# Mutational analysis of a minibinder against a SnoaL-like domain-containing protein

The starting design is a 65-residue, three-helix minibinder directed at a SnoaL-like domain-containing protein. All structures and effects on binding described here are computed rather than measured.

Target sequence: MSTTADRLDVIDTCTRMGWYTDQRDWEALERVFTDEVRLDYTSLNGGEPAVVPAKGLVSAWAGLLGAFTATQHVFSNFLVDLDGDSAVCTAMFQATHRLPNEHGGPLWTLGGHYRFALVRTDDGWRIGDVVMTATWADGNQQLLTLASRSQES

Starting binder sequence: MLTLEEKLEQATEIFKRHFKEYKKTGMDVDEFFEDVYEEIKEKFGDTELSRKLFFRVLLRYYGPI

Predicted starting complex, target first:
């Protein structure tokens, strides 16, 4: 198997995480991950890393991100390190969240980089470890609070 | 007289207890989330505050994307 093909497939898998999220394709999003996934978003939110079932991750993202009228995740500057059936992929990202409201601007943007650890499975490459490092944010941060209000019912 | 951050830490402890049980039992994730939210609501009473705390706790563990 060509290492070039593996690099492309790893990048494709990481890209699908953002794509399916923004398209609200939650069923497809679950298949991007291994059955359990380590998540580390502590650079933005504090707390501690946790290993969660992929179904829980998808349910949480559907609730958290689905509350915005739109989200757009852009990944770039991919670097892939292959080691047999394992891979590490790093990328820069910007994620813009849109929620029109009566309190301020409709956009909040987060920027930084991701580190993904992936494993080759019978169904292709899957992400098992996600570290997000937020380095900047801009826009109306009140959108996070406003989004929490829209989760009634 | 708790601050919002102190309330968030208490809500985080509620999440952690339920999360341990969720991982052990493999219970439905939506039931797990409901159990967490209902205990937060029981503790703090106010619906708007409870939703905010629950949202903030989920952000801690699952992140924004």
């Amino acid at each position: 198997m060509s290492t070039t093909a593996d690099r492309l497939d790893v990048i494709d898998t990481c890209t699908r995480m953002g794509w399916y999220t923004d398209q609200r394709d939650w069923e497809a999003l679950e298949r991007v991950f291994t059955d359990e996934v380590r998540l580390d978003y502590t650079s933005l939110n504090g707390g501690e890393p946790a290993v969660v079932p992929a179904k829980g991750l998808v349910s949480a993202w559907a609730g958290l991100l689905g509350a915005f009228t739109a989200t757009q995740h852009v990944f770039s500057n991919f670097l892939v390190d292959l080691d047999g059936d394992s891979a590490v992929c790093t990328a820069m990202f910007q994620a813009t969240h849109r929620l029109p409201n009566e309190h301020g601007g409709p956009l909040w943007t987060l920027g930084g980089h991701y580190r993904f650890a992936l494993v080759r499975t019978d169904d292709g490459w899957r992400i098992g470890d996600v570290v997000m490092t937020a380095t900047w944010a801009d826009g109306n941060q009140q959108l996070l609070t406003l989004a929490s209000r829209s989760q009634e019912s | 007289m708790l601050t919002l951050e102190e309330k968030l830490e208490q809500a985080t402890e509620i999440f952690k207890r339920h999360f341990k049980e969720y991982k052990k039992t493999g219970m439905d994730v939506d039931e797990f989330f409901e159990d967490v939210y209902e205990e937060i609501k029981e503790k703090f009473g106010d619906t708007e505050l409870s939703r905010k705390l629950f949202f903030r706790v989920l952000l801690r563990y699952y992140g924004p994307i």

The binder's first helix lies along the target strand spanning Ala50 to Pro53, and its second meets the target helix around Ser59. From the third helix, Phe55, Leu58 and Leu59 gather around target Leu64, while Tyr62 sits among target Leu39, Val52, Gly56, Leu57 and Ala60.

Each mutant is compared with the parent sequence, the best design up to that point. Residues belong to the binder unless marked as the target's.

## Val29Pro

Val29Pro is a better predicted binder and becomes the parent sequence. Near the start of the second helix, valine touches target Gly56 and Ser59, whereas proline rests against target Lys55 and Gly56. Proline is well tolerated in a helix's first turn, and its rigid ring may steady this contact.

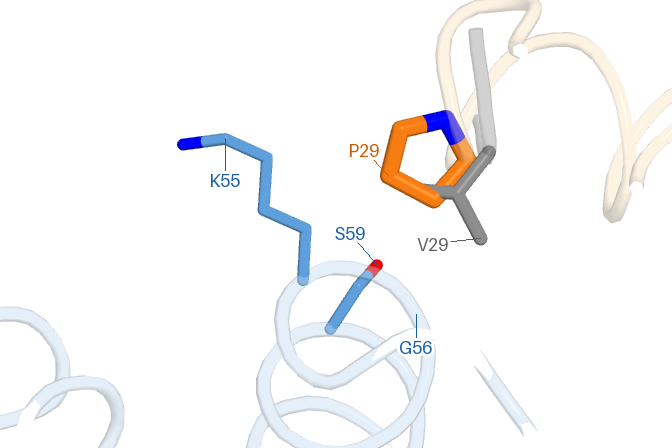
Val29Pro beside target Lys55, Gly56 and Ser59, with the old side chain gray, the new one orange and target residues blue. Each close-up shows one of several predicted models, with close polar atoms joined by dashes; the description keeps to bonds found in a majority of the models.

## Lys23Tyr/Phe55Trp/Tyr62Met/Pro64Thr

Computed binding drops sharply with Lys23Tyr/Phe55Trp/Tyr62Met/Pro64Thr, and no reliable complex emerges. In the parent sequence, Lys23 hydrogen-bonds to the backbone of target Val51, Pro64 touches target Tyr41, Trp61 and Leu65, and Phe55 and Tyr62 make broad nonpolar contacts. Reshaping both aromatic residues could spoil the fit, but no single cause can be separated.

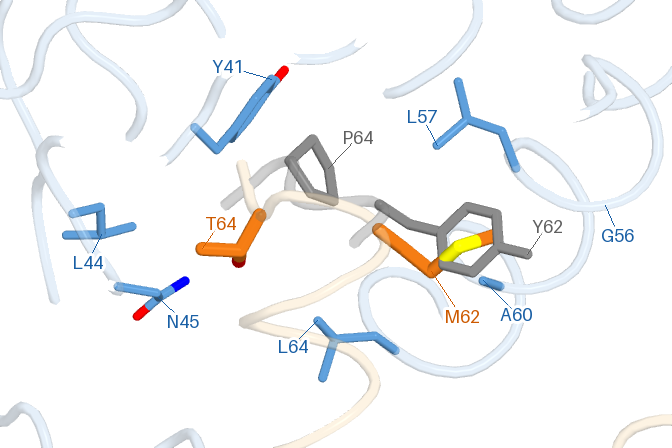
Tyr62Met and Pro64Thr with target Tyr41, Leu44, Leu57, Ala60 and Leu64.

## Lys16Leu/Glu48Tyr/Arg60Lys

Lys16Leu/Glu48Tyr/Arg60Lys brings a large predicted loss and an uncertain placement. It removes the charges that pair Lys16 with target Glu48, and the binder's own Glu48 with target Arg149. Lysine may also imitate Arg60 poorly along the target's Asn45 to Gly47 stretch.

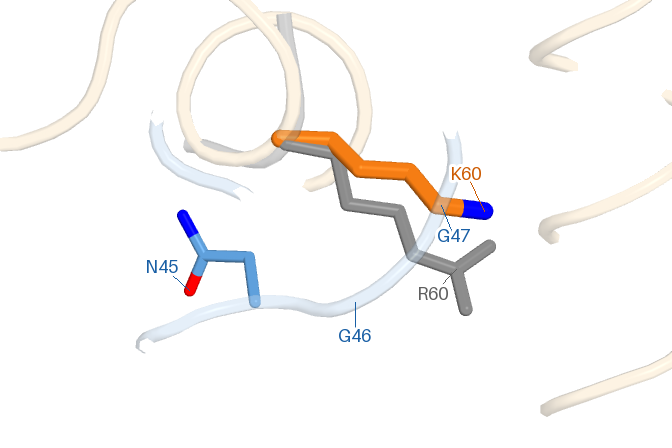
Arg60Lys beside target Asn45, Gly46 and Gly47.

## Lys23Leu/Asp30Glu/Tyr61Phe

Lys23Leu/Asp30Glu/Tyr61Phe is a much poorer predicted binder, with no trustworthy model of the complex. Leucine cannot make the Lys23 hydrogen bond, glutamate lengthens the side chain bonded to target Ser59, and phenylalanine removes a hydroxyl from the ring beside target Glu48 and Ala50. Which change matters is unresolved.

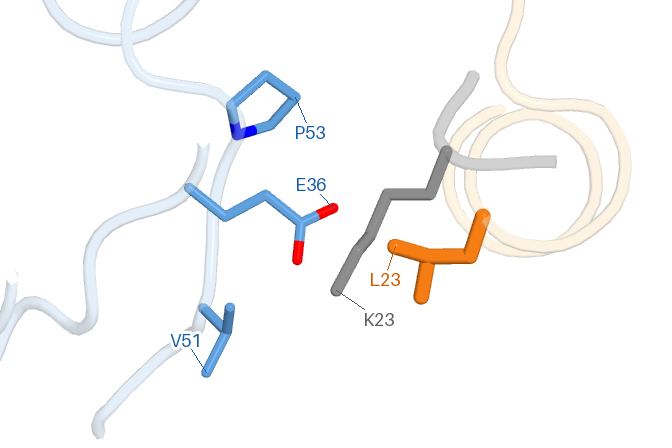
Lys23Leu near target Glu36, Val51 and Pro53.

## Asp28Glu/Lys52Leu/Leu59Gln

Asp28Glu/Lys52Leu/Leu59Gln leaves computed binding about the same and is not carried forward. Glu28 gains a salt bridge to target Lys55, and Leu52 settles against target Thr145, which lysine only grazes. Gln59 preserves the backbone hydrogen bond to target Asn45 and the contact with target Leu64. Ile65 loses touch with target Leu44, so gains and losses may cancel.

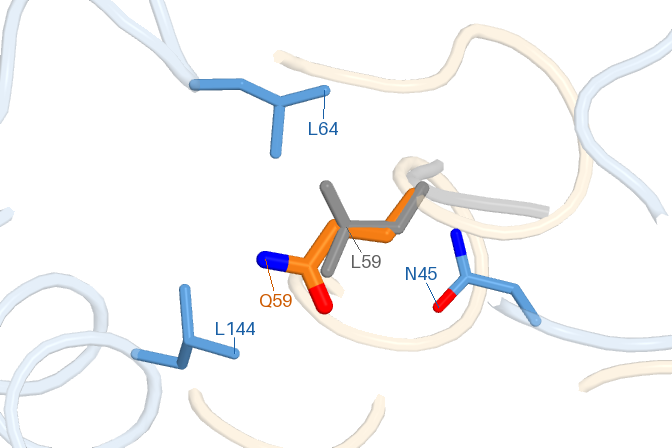
Leu59Gln among target Asn45, Leu64 and Leu144.

## Lys41Arg/Arg51Gln/Leu59Phe

Lys41Arg/Arg51Gln/Leu59Phe is predicted to impair binding severely. Position 41 stays off the interface, but Gln51 gives up arginine's salt bridge to target Glu152 and its hydrogen bond to the target Arg149 backbone. Phe59 exchanges target Leu64 for target Leu44 and Asn45, while Ile65 loses target Leu44 and Tyr62 loses target Leu39. The bulky ring may be crowding its neighbors.

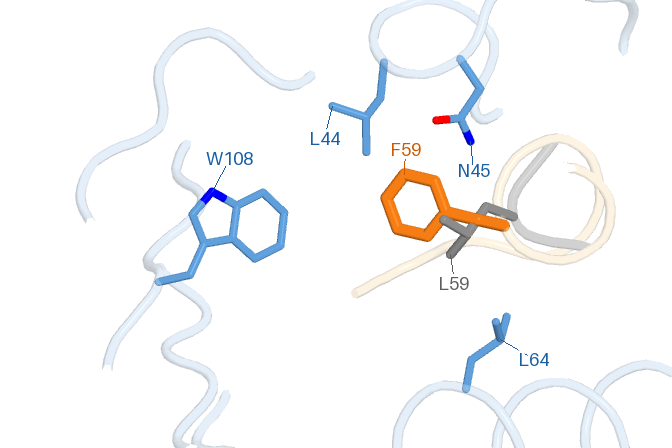
Leu59Phe with target Leu44, Asn45, Leu64 and Trp108.

## Ile65Val

With Ile65Val alone, computed binding goes down steeply. The terminal isoleucine nestles among target Leu44, His97, Trp108, Leu110 and Leu144. Valine keeps the backbone hydrogen bond to target His73 but shifts toward target Trp61 and Leu65, and Pro64 loses its own contact with target Leu65. In this background, the shorter side chain apparently settles in a less favorable place.

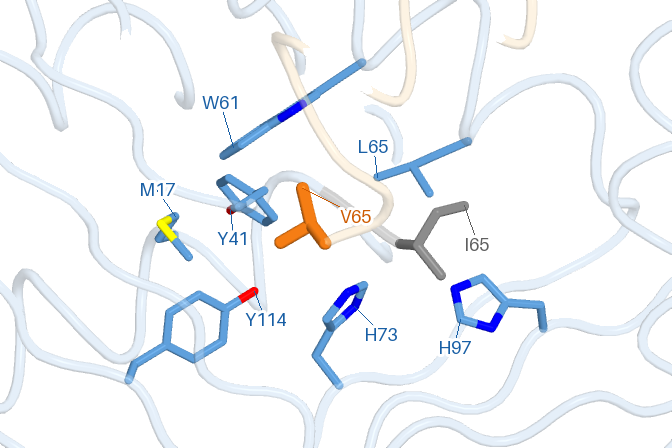
Ile65Val among target Tyr41, Trp61, Leu65, His73 and His97.

## Tyr61Val

Tyr61Val produces a large predicted loss, and the binder can no longer be placed with confidence. Tyrosine lies against target Glu48 and Ala50. Valine has less reach and a weaker preference for helices, either of which might matter in this parent sequence.

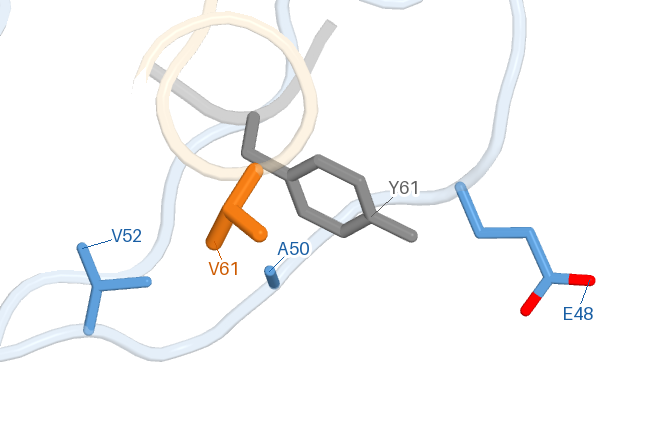
Tyr61Val beside target Glu48, Ala50 and Val52.

## Lys52Leu/Pro64Gly/Ile65Val

Lys52Leu/Pro64Gly/Ile65Val is predicted to improve binding and becomes the parent sequence. Leu52 again meets target Thr145. Gly64 only brushes the target, but Val65 now contacts target Tyr41, Leu44, Trp108 and Leu110, recovering much of the site isoleucine occupied. Because Ile65Val alone is predicted to be harmful, its effect evidently depends on the accompanying mutations. A plausible reading is that glycine frees the tail to seat the valine, although Leu52 may also contribute.

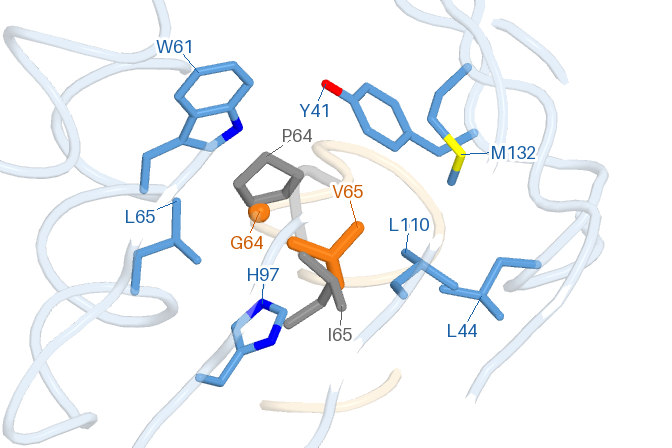
Ile65Val and Pro64Gly with target Tyr41, Leu44, Trp61, Leu65 and Leu110.

## Phe19Leu/Phe55Asp/Tyr61Ser

Computed binding falls heavily for Phe19Leu/Phe55Asp/Tyr61Ser. Leu19 keeps target Val52 but loses target Ala50, which Ser61 scarcely reaches. Of phenylalanine's partners, target Leu64, Ala147, Ser148 and Gln151, Asp55 retains only the serine, and it brings a negative charge near target Glu152. Leu52 and Leu58 also lose contact, suggesting that lost burial and repulsion loosen the third helix.

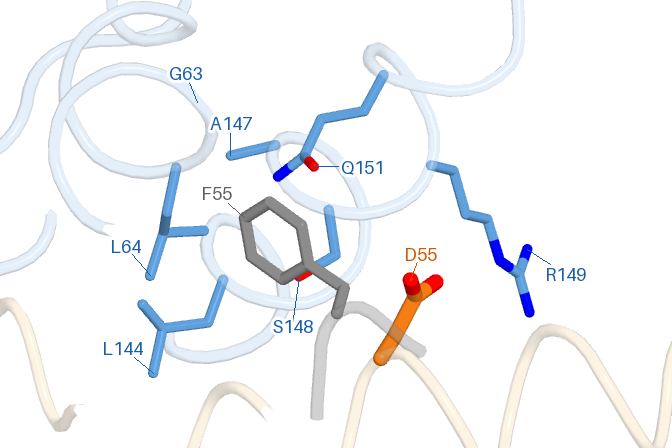
Phe55Asp near target Leu64, Ala147, Ser148 and Gln151.

## Lys16Glu/Phe19Ile/Gly64Arg

Lys16Glu/Phe19Ile/Gly64Arg is a far poorer predicted binder and yields no dependable arrangement. Glu16 reverses the charge facing target Glu48, and Ile19 removes the ring against target Ala50 and Val52. Arg64 introduces a long, charged side chain near target Tyr41, Trp61 and Leu65. Any of these could be responsible.

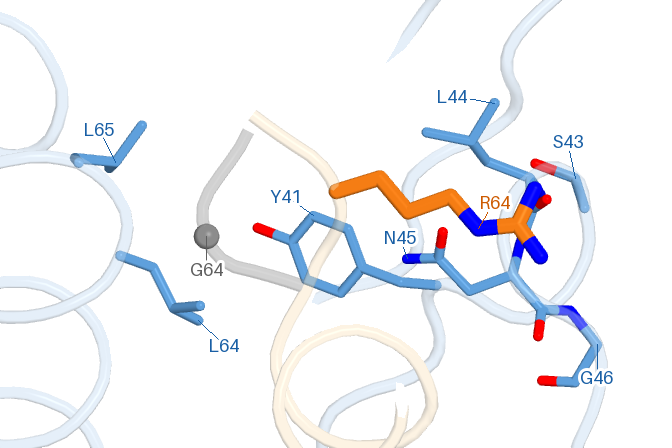
Gly64Arg, with the mutant laid onto the earlier design's pose, near target Tyr41, Leu44, Leu64 and Leu65.

## Tyr62Lys

Tyr62Lys by itself causes a major predicted loss, leaving the complex poorly defined. Tyrosine fills the hollow lined by target Leu39, Val52, Leu57 and Ala60, and its backbone hydrogen-bonds to target Trp61. Lysine probably cannot fill that space as a ring does, and would carry a charge into nonpolar surroundings.

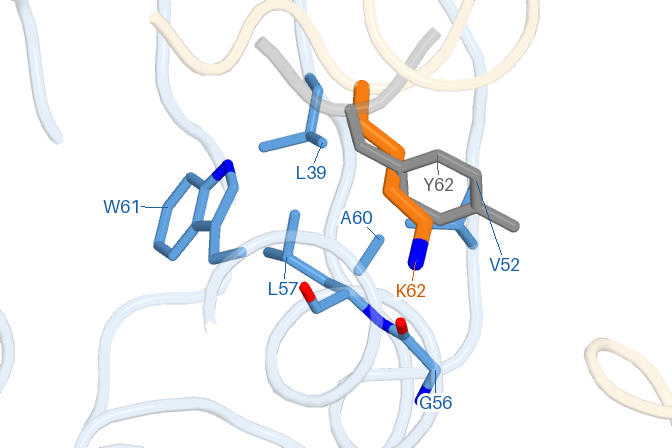
Tyr62Lys among target Leu39, Val52, Leu57, Ala60 and Trp61.

## Asp30Leu/Leu59His/Val65Ser

Asp30Leu/Leu59His/Val65Ser is predicted to weaken binding greatly. Leu30 cannot hydrogen-bond to target Ser59, and the Lys16 salt bridge disappears. His59 adds a hydrogen bond to target Asn45, and Ser65 a backbone bond to target Tyr114, but serine abandons valine's nonpolar contacts. The new polar interactions seem insufficient compensation.

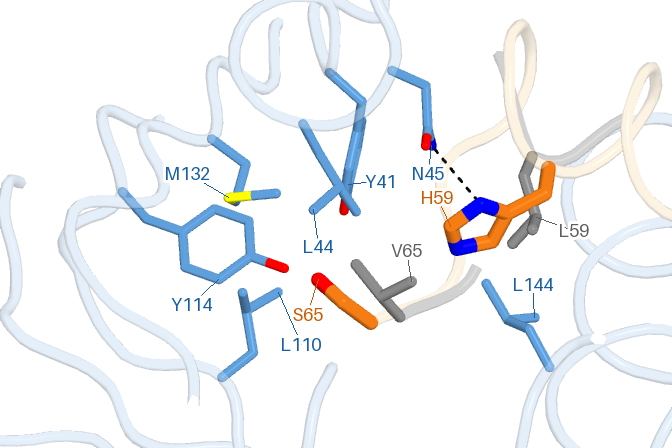
Val65Ser and Leu59His with target Tyr41, Leu44, Asn45, Leu110 and Tyr114.

## Leu52Ile/Phe55Asn/Leu59Gln/Tyr62Gly

Leu52Ile/Phe55Asn/Leu59Gln/Tyr62Gly sends computed binding far down, with no credible docking. Ile52 alters the contact with target Thr145, and Gln59 has already appeared in a neutral mutant. The likelier causes are the missing rings, since Asn55 offers target Leu64 little nonpolar surface and Gly62 has no side chain to fill the hollow.

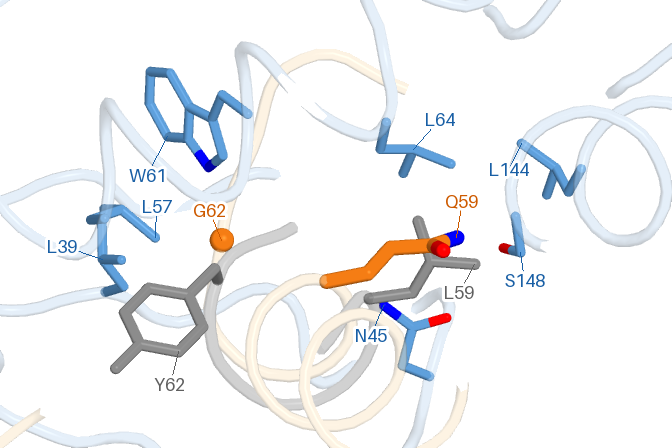
Tyr62Gly and Leu59Gln with target Leu39, Asn45, Leu57, Trp61 and Leu64.

## Tyr22Phe/Asp30Tyr/Tyr62Phe

A large predicted loss follows Tyr22Phe/Asp30Tyr/Tyr62Phe. Phe22 still touches target Pro53, and Phe62 keeps most of tyrosine's contacts, though not target Leu39. Tyr30 loses the hydrogen bond to target Ser59, and the polar links from Lys16 and Lys23 also vanish. The hydroxyl at position 62 may matter, but this mutant does not isolate it.

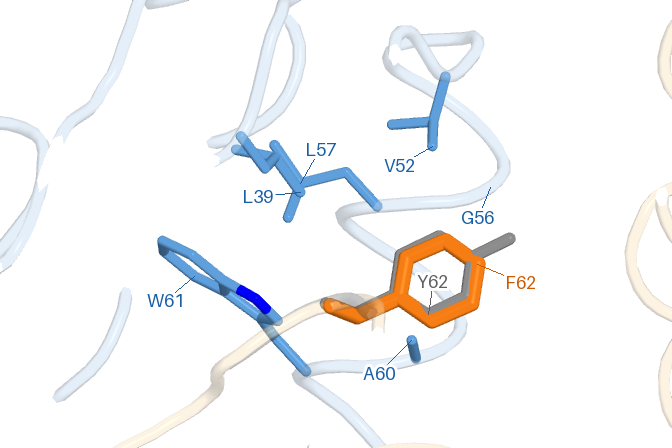
Tyr62Phe among target Leu39, Val52, Leu57 and Ala60.

## Pro29Gly/Arg51Ala/Leu52Val/Arg60His

Pro29Gly/Arg51Ala/Leu52Val/Arg60His is a markedly poorer predicted binder. Gly29 leaves target Lys55 and Gly56, Val52 no longer reaches target Thr145, and Ala51, like the arginine it replaces, only skims the surface. His60 keeps the hydrogen bond to the target Asn45 backbone but loses target Gly46. These small losses, together with that of the Lys16 salt bridge, may accumulate.

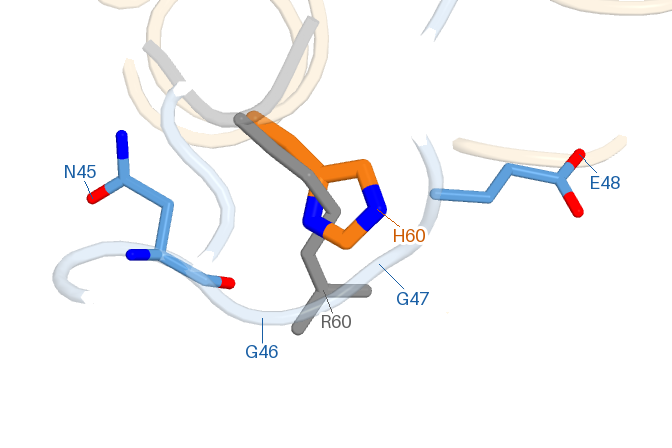
Arg60His beside target Asn45, Gly46, Gly47 and Glu48.

## Lys23Leu/Asp30Glu/Tyr61Phe/Gly64Pro

With Lys23Leu/Asp30Glu/Tyr61Phe/Gly64Pro, computed binding declines sharply. Glu30 still bonds to target Ser59, but Leu23 hardly meets target Val51 and Phe61 makes no lasting contact. Pro64 lies against target Leu44 and Leu110, Val65 picks up target Trp61 and His73, and Arg60 loses its hydrogen bond to target Asn45. The valine's contacts recall Ile65Val alone, consistent with proline misdirecting it, although the other three mutations also give a predicted loss together in an earlier background.

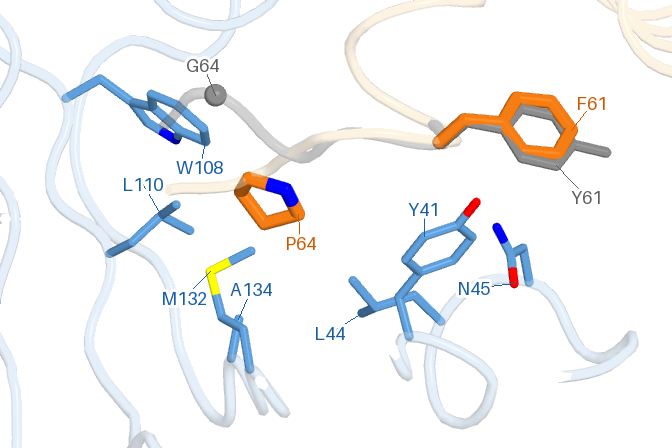
Gly64Pro and Tyr61Phe, with the old binder laid onto the new pose, near target Tyr41, Leu44, Trp108 and Leu110.

## Lys23Leu/Asp28Glu/Thr47Glu/Tyr61Val

Lys23Leu/Asp28Glu/Thr47Glu/Tyr61Val gives a predicted gain and becomes the parent sequence. Leu23 trades the hydrogen bond to target Val51 for nonpolar contact with target Pro53, which Phe19 now also touches, and Pro29 reaches target Ser59. Glu28 and Glu47 make no stable target contact, and Val61 only grazes target Leu39, Ala50 and Val52. The first helix may sit better, but both Leu23 and Val61 have appeared in large predicted losses, and the contacts do not fully explain the reversal.

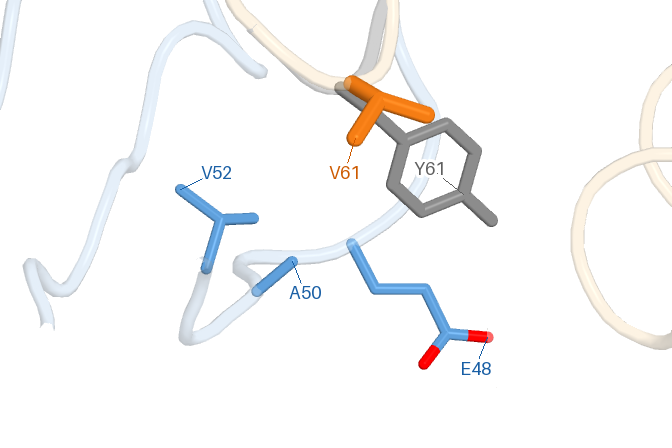
Tyr61Val next to target Glu48, Ala50 and Val52.

## Glu48Asp/Val61Met/Tyr62Ile

Glu48Asp/Val61Met/Tyr62Ile is predicted to impair binding strongly, and its placement is unreliable. Asp48 shortens the side chain paired with target Arg149, Met61 enlarges a marginal contact residue, and Ile62 removes the ring from the hollow. The last is a likely contributor, given the result for Tyr62Lys.

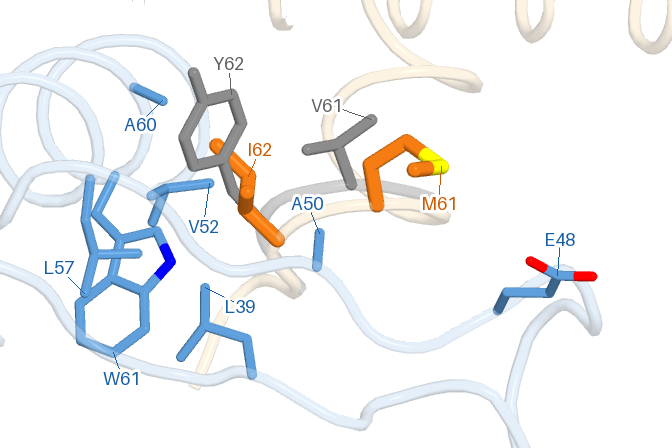
Tyr62Ile and Val61Met with target Leu39, Ala50, Val52, Leu57 and Ala60.

## The final design and the target's preferences

The best design is Lys23Leu/Asp28Glu/Val29Pro/Thr47Glu/Lys52Leu/Tyr61Val/Pro64Gly/Ile65Val. It is a far better predicted binder than the starting design, and its interface is modelled with confidence.

Final binder sequence: MLTLEEKLEQATEIFKRHFKEYLKTGMEPDEFFEDVYEEIKEKFGDEELSRLLFFRVLLRVYGGV

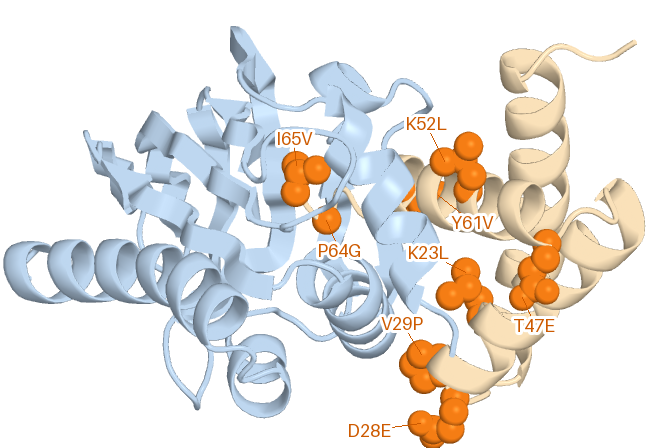
The final complex, with the target pale blue, the binder pale orange and side chains that differ from the start as orange spheres.

The predictions favor an interface carried by the third helix and tail. Tyr62 occupies the hollow at target Leu39, Val52, Leu57 and Ala60, and every mutant replacing it shows a large predicted loss, although only lysine is tested alone. The same pattern holds for Phe55, always changed alongside other residues, which covers target Leu64 with Leu58 and Leu59. Position 65 appears to need an aliphatic side chain near target Leu44 and Leu110, and valine is favored there only in company with Gly64 and Leu52.

Around this core, the models favor proline at position 29 and nonpolar contact with target Pro53 from Phe19, Tyr22 and Leu23. They retain polar partners at the edges: Asp30 for target Ser59, Glu48 for target Arg149, Arg51 for target Glu152 and Arg60 for the target Asn45 backbone. They argue against charged or small side chains at positions 55 and 62, a polar residue at 65, and proline immediately before a terminal valine. Mutations at positions 23, 61 and 65 are best judged in combination, since the same substitution accompanies a predicted loss in one background and a predicted gain in another.